The target was ferrous iron transport protein A from Bacillota: MTLANSVKGQTVCIAAIKHPMVRAQAIRFGISEGETVMIQEIIPAGPVIVRKKHQELAIGRKMAEDIQITLVS

The starting nanobody, numbered sequentially along its chain, was: QVQLQESGGGLVQPGSSLRLSCAASGFTFSDYDMHWVRQAPGKGPEWVSSISGGGDTTNYATSVKGRFSISRDNPSKTLYLQMNSLRPEDSAVYYCAAWSGPIGGGWIISLVYRGQGTQVTVSS

Structure prediction before any mutation:
Amino acid sequence: MTLANSVKGQTVCIAAIKHPMVRAQAIRFGISEGETVMIQEIIPAGPVIVRKKHQELAIGRKMAEDIQITLVS
Amino acid sequence: QVQLQESGGGLVQPGSSLRLSCAASGFTFSDYDMHWVRQAPGKGPEWVSSISGGGDTTNYATSVKGRFSISRDNPSKTLYLQMNSLRPEDSAVYYCAAWSGPIGGGWIISLVYRGQGTQVTVSS
């Protein structure tokens, strides 16, 4: 299950990020394995908008396809 | 310092039109894709429309396609939303938002910036 396949309103845990360059960029925004984010919005053919604490982040679809998740709720 | 200021909201009757504006400052406006997001009371945010940095690519939520038109004027750093054939379900606070990269998002993560919003109320 990837972040690109998530559904608006879900809370998900980051399970894995395959590519080192994606992982390095994501860490700068506090997106790393074990972290939990809420799926705020899915832009059709566009980014996944997530909320982590006080921040909203736009995660581009190609990056979202590389980010594996598990459903928390 | 990024600033986004929405205006043009109001109280209108069903079937009416409104044009929303968003004045932007504090960043290179043409580098950012721009977006409209709305939030009705008691509901989560809903994406409405996006426009690419150059203005040549637009995208719309199914609920507004054919009725709303997004545009931008890069020299004046202003984003617009023309809303036609307004319905009571369009009532919401409308937010202007920015994040960088192509509308598809590609290989980028960016912070989402948004303004304080402008209220649109369509009374039946």

Every structure and every verdict on binding here came from computation, not measurement.

## Variant 1: Glu112

Replacing the binder's valine 112 with glutamate made predicted binding much weaker. In the starting design, the first reference, this CDR3 valine lay against target Ile49, Glu56, Leu57 and Ala58 and formed a backbone hydrogen bond with Glu56. The variant could not be placed reliably, perhaps because a negative charge suited neither the hydrophobic patch nor Glu56.

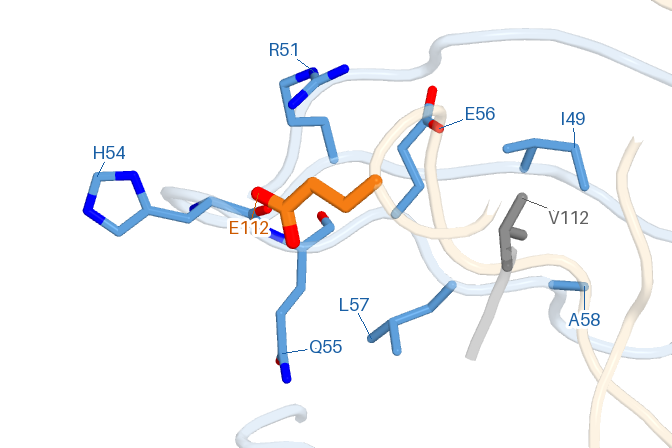
Valine 112 (gray) to glutamate (orange), overlaid on the reference pose, with target residues in blue, including Ile49 and Glu56. In every panel, a dashed line is a polar contact in that particular model; the discussion ignores those that don't recur across predictions.

## Variant 2: Trp109

Changing isoleucine 109 to tryptophan, also in CDR3, was predicted to destabilize the complex. The isoleucine had nestled among target Ala26, Phe29, Ile59 and Met63, its backbone hydrogen-bonded to Gln25. Tryptophan gave no dependable pose and may have been too bulky for this pocket.

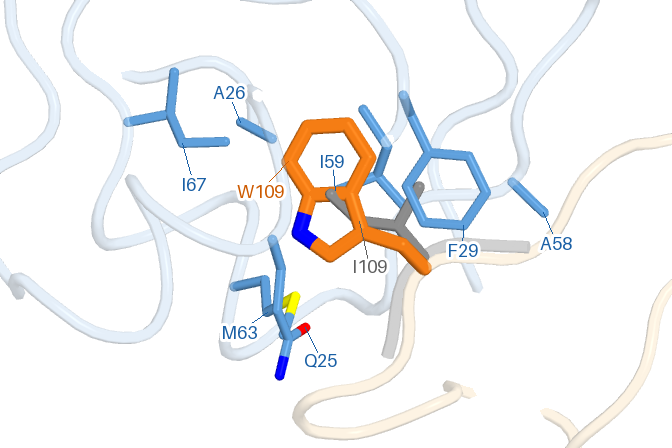
Isoleucine 109 to tryptophan, with target Ala26, Phe29, Ile59 and Met63.

## Variant 3: Met109

Isoleucine 109 to methionine was predicted to be neutral. Flexible and hydrophobic, methionine kept the same contacts and added packing against target Gln25, while binder Trp47 gained a hydrogen bond to target Glu41. Neither addition brought a net benefit, and isoleucine stayed.

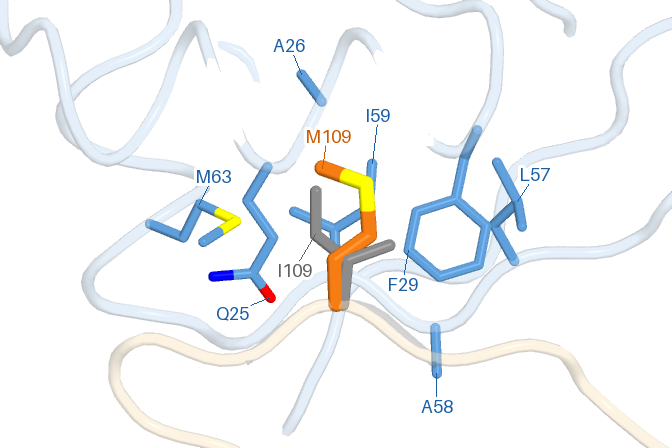
Isoleucine 109 to methionine, with target Gln25, Phe29, Ile59 and Met63.

## Variant 4: Thr110

Predicted binding was essentially unchanged by serine 110 to threonine. Both residues joined the CDR3 backbone to that of target Ala58. Two contacts disappeared at no evident cost: binder Trp99 with target Ile43, and the hydrogen bond from binder Ile109 to target Gln25.

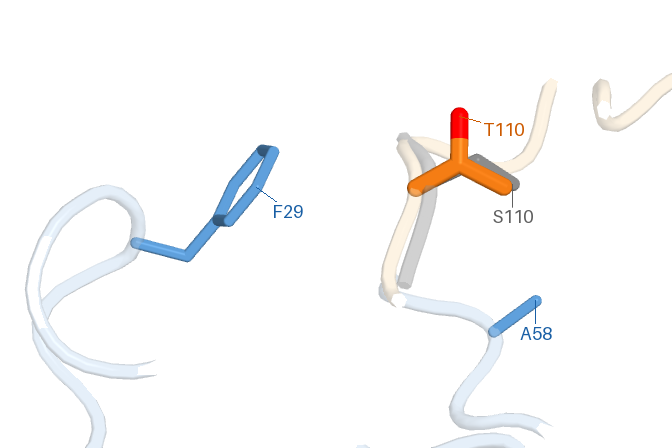
Serine 110 to threonine, with target Phe29 and Ala58.

## Variant 5: Met111

Leucine 111 to methionine was predicted to leave stability about the same. This CDR3 leucine touched target Phe29, Gln55 and Leu57. Methionine kept all but Leu57, suggesting that this contact was dispensable.

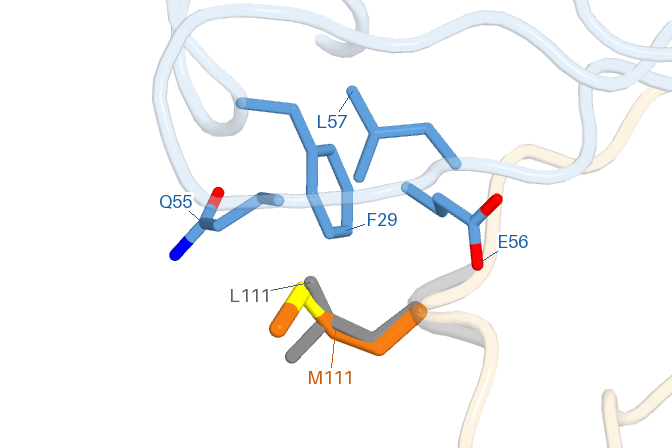
Leucine 111 to methionine, with target Phe29, Gln55 and Leu57.

## Variant 6: Asn109

The replacement of isoleucine 109 with asparagine was predicted to be deleterious. No trustworthy pose emerged, but a polar amide was probably a poor substitute among target Phe29, Ile59 and Met63, whose side chains offer little hydrogen bonding.

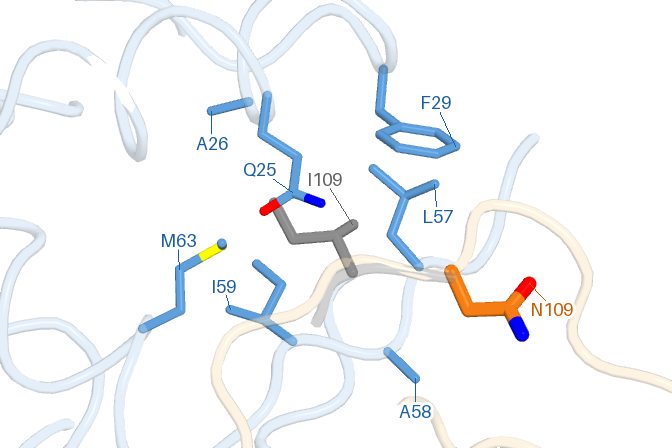
Isoleucine 109 to asparagine, with target Phe29, Ile59 and Met63.

## Variant 7: Tyr106

With glycine 106 changed to tyrosine, predicted binding was weaker. This CDR3 glycine had made backbone hydrogen bonds with Lys62 and Met63 in a target helix. The variant's placement was uncertain, so crowding by the ring was only a possible explanation.

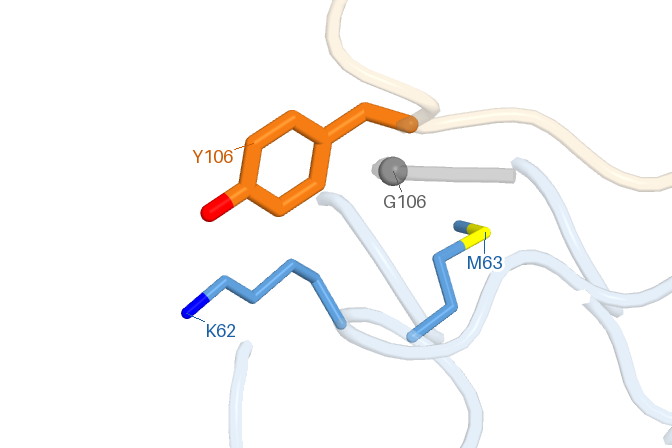
Glycine 106 to tyrosine, overlaid on the reference pose, with target Lys62 and Met63.

## Variant 8: Tyr108

Isoleucine 108 to tyrosine, in CDR3, was predicted to stabilize the complex greatly. Isoleucine had offered only a backbone hydrogen bond with target Gly60. Tyrosine kept it and also rested against Pro47, Ala58 and Gly60, compact residues that probably made a good platform for a flat ring.

Binder Ile109 traded its hydrogen bond to target Gln25 for packing and lost touch with Ala26, while binder Trp47 gained a hydrogen bond to target Glu41. This variant became the reference.

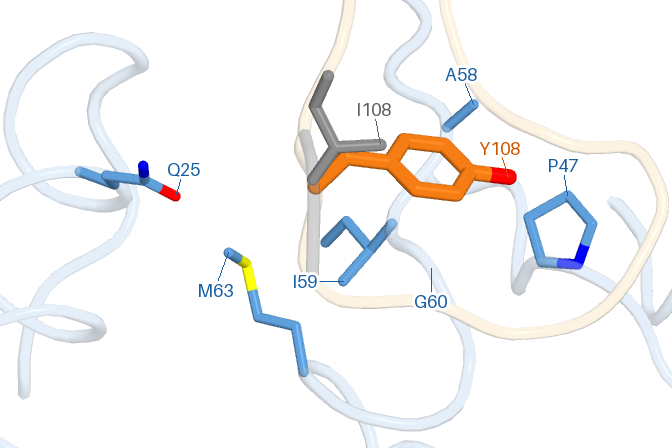
Isoleucine 108 to tyrosine, with target Pro47, Ala58 and Gly60.

## Variant 9: Ile110

Against the new reference, serine 110 to isoleucine made predicted binding far weaker. The backbone bond with target Ala58 survived, although binder Trp47 lost its bond to target Glu41. These contacts hardly explained so large a drop.

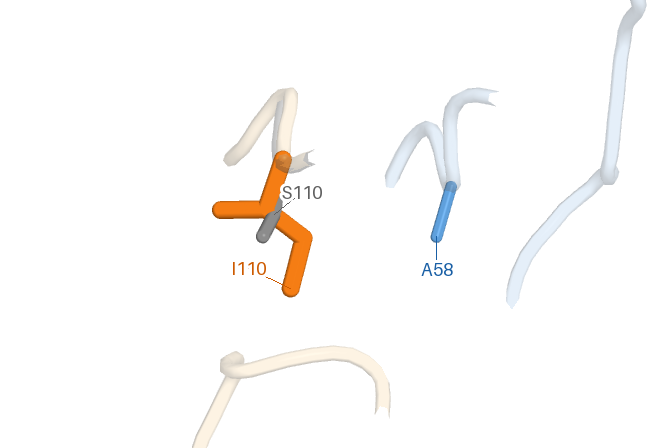
Serine 110 to isoleucine, with target Ala58.

## Variant 10: Thr108

Changing tyrosine 108 to threonine was predicted to be deleterious. Threonine retained the backbone bond with target Gly60 but gave up the packing against Pro47, Ala58 and Gly60, supporting the idea that the ring had supplied the earlier gain.

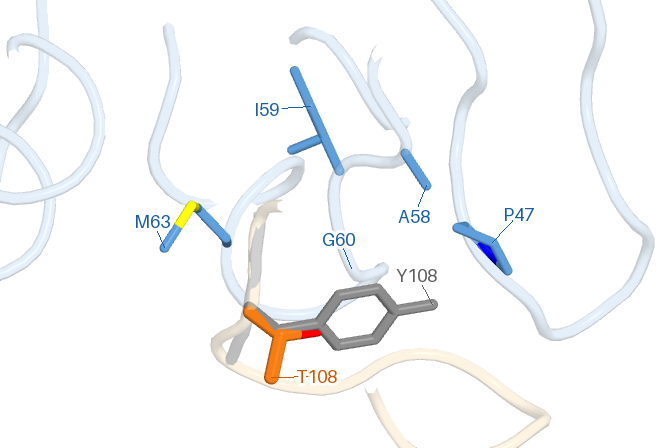
Tyrosine 108 to threonine, with target Pro47, Ala58 and Gly60.

## Variant 11: Tyr109

Isoleucine 109 to tyrosine was predicted to destabilize the complex severely. In this reference, isoleucine contacted target Gln25, Phe29, Leu57, Ile59 and Met63. The variant had no convincing bound arrangement, plausibly because the pocket would have had to accept both a large ring and a hydroxyl.

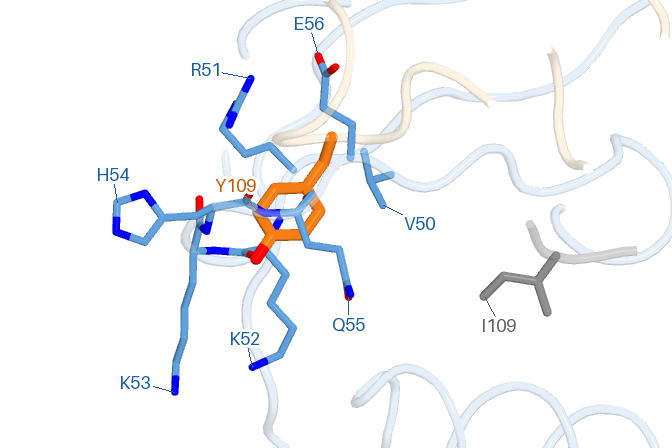
Isoleucine 109 to tyrosine, overlaid on the reference pose, with target residues Val50 through Glu56.

## Variant 12: Asp106

Predicted binding became stronger when glycine 106 was changed to aspartate. The backbone bonds with target Lys62 and Met63 remained, and the new side chain leaned against Lys62. A short polar group may have suited this spot near the start of a helix better than tyrosine had.

Elsewhere, binder Ile103 reached target Gly46. In the framework, Pro45 moved from target Lys8 and Gln40 to Glu41, and Trp47 lost its bond to Glu41. The reference now carried Asp106 and Tyr108.

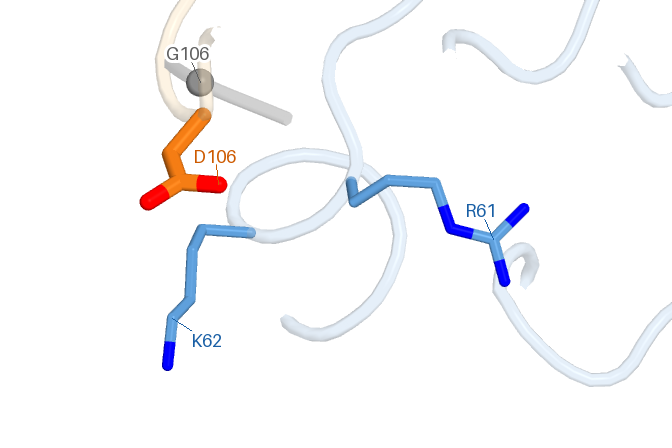
Glycine 106 to aspartate, with target Arg61 and Lys62.

## Variant 13: Phe109

Isoleucine 109 to phenylalanine weakened predicted binding. The ring kept isoleucine's contacts with target Phe29, Ile59 and Met63 and added Gln25, Ala26 and Ile67. Touching more residues did not help, and the rigid ring may have crowded the pocket.

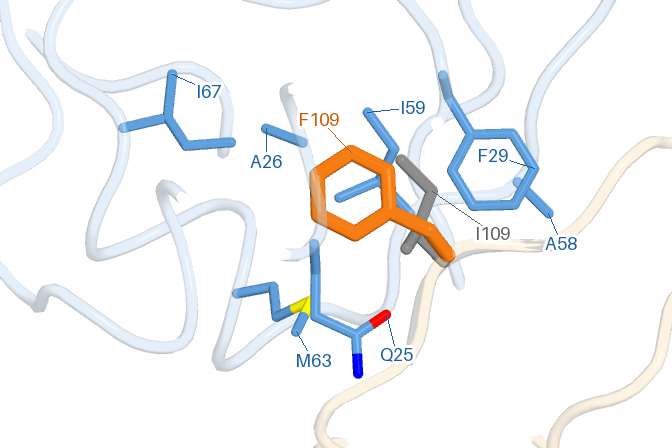
Isoleucine 109 to phenylalanine, with target Phe29, Ile59, Met63 and Ile67.

## Variant 14: Asn106

The change from aspartate 106 to asparagine was predicted to be neutral. Asparagine reproduced the backbone bonds with target Lys62 and Met63 and the packing against Lys62, so size and shape probably mattered more than charge. Aspartate was retained.

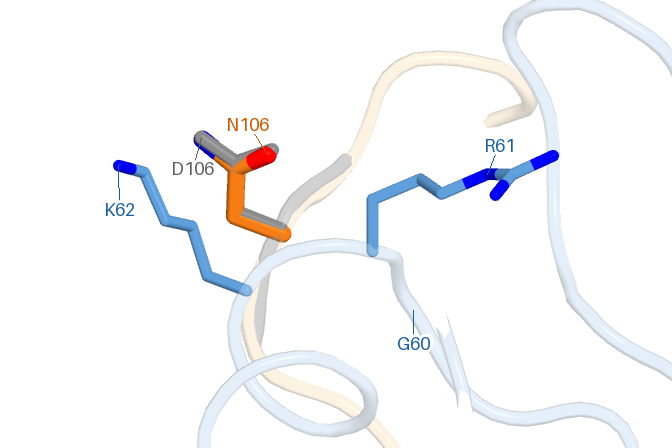
Aspartate 106 to asparagine, with target Gly60, Arg61 and Lys62.

## Variant 15: Tyr112

Valine 112 to tyrosine was predicted to be beneficial. Tyrosine preserved the backbone bond with target Glu56 and the packing along Glu56, Leu57 and Ala58. It also reached Ile49, which valine no longer touched in this reference.

Fuller coverage of that patch apparently outweighed two losses: binder Leu111's contact with target Leu57, and binder Arg114's salt bridge with target Glu56. Tyr112 joined the reference.

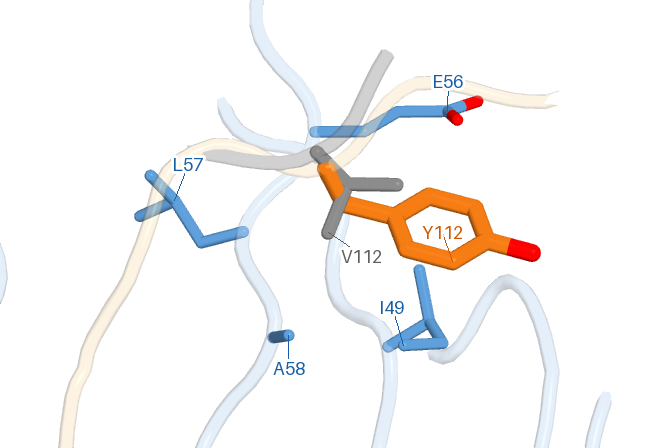
Valine 112 to tyrosine, with target Ile49, Glu56, Leu57 and Ala58.

## Variant 16: Trp110

Serine 110 to tryptophan was predicted to be strongly deleterious. The backbone bond with target Ala58 persisted, leaving no explanation in the contacts. Since threonine had been tolerated and isoleucine had not, this position may have needed a small, polar side chain.

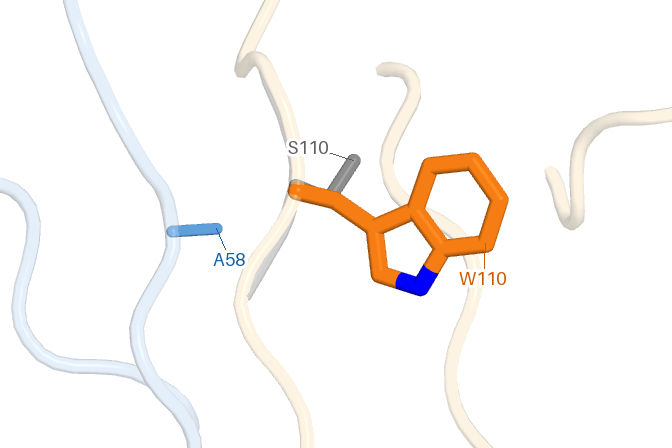
Serine 110 to tryptophan, with target Ala58.

## What the predictions favored

The best design combined glycine 106 to aspartate, isoleucine 108 to tyrosine and valine 112 to tyrosine, and its predicted binding was far stronger than that of the start: QVQLQESGGGLVQPGSSLRLSCAASGFTFSDYDMHWVRQAPGKGPEWVSSISGGGDTTNYATSVKGRFSISRDNPSKTLYLQMNSLRPEDSAVYYCAAWSGPIGGDWYISLYYRGQGTQVTVSS

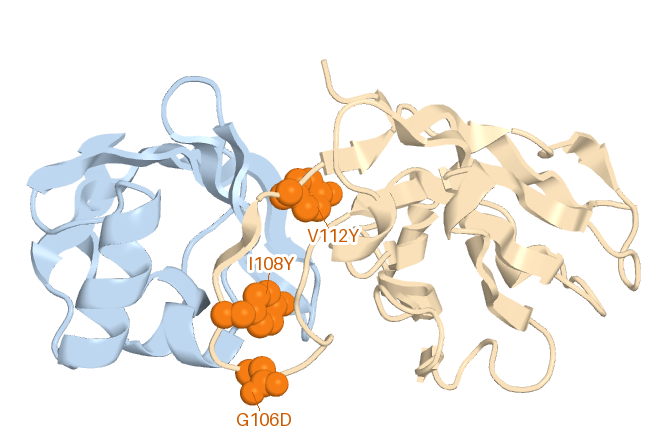
The final complex, with the target in pale blue, the binder in pale orange and the side chains of Asp106, Tyr108 and Tyr112 as orange spheres.

CDR3 carried most of this confidently modelled interface. Binder positions 106, 108, 110 and 112 made backbone hydrogen bonds with target Lys62, Gly60, Ala58 and Glu56, respectively. Binder Trp99 covered target Ile43, Pro47 and Ala58, and binder Trp107 lay against target Val22, Lys62, Met63 and Asp66, though neither tryptophan was varied.

Along that stretch of the binder, the predictions favored tyrosine at 108 and 112, aspartate or asparagine at 106, isoleucine or methionine at 109, serine or threonine at 110, and leucine or methionine at 111. They disfavored tyrosine at 106, losing the ring at 108, aromatics or asparagine at 109, larger hydrophobic residues at 110, and glutamate at 112. Added rings were predicted to help where they could lie across the target's strands, while the pocket beside target Phe29 preferred a medium-sized, nonaromatic hydrophobic side chain.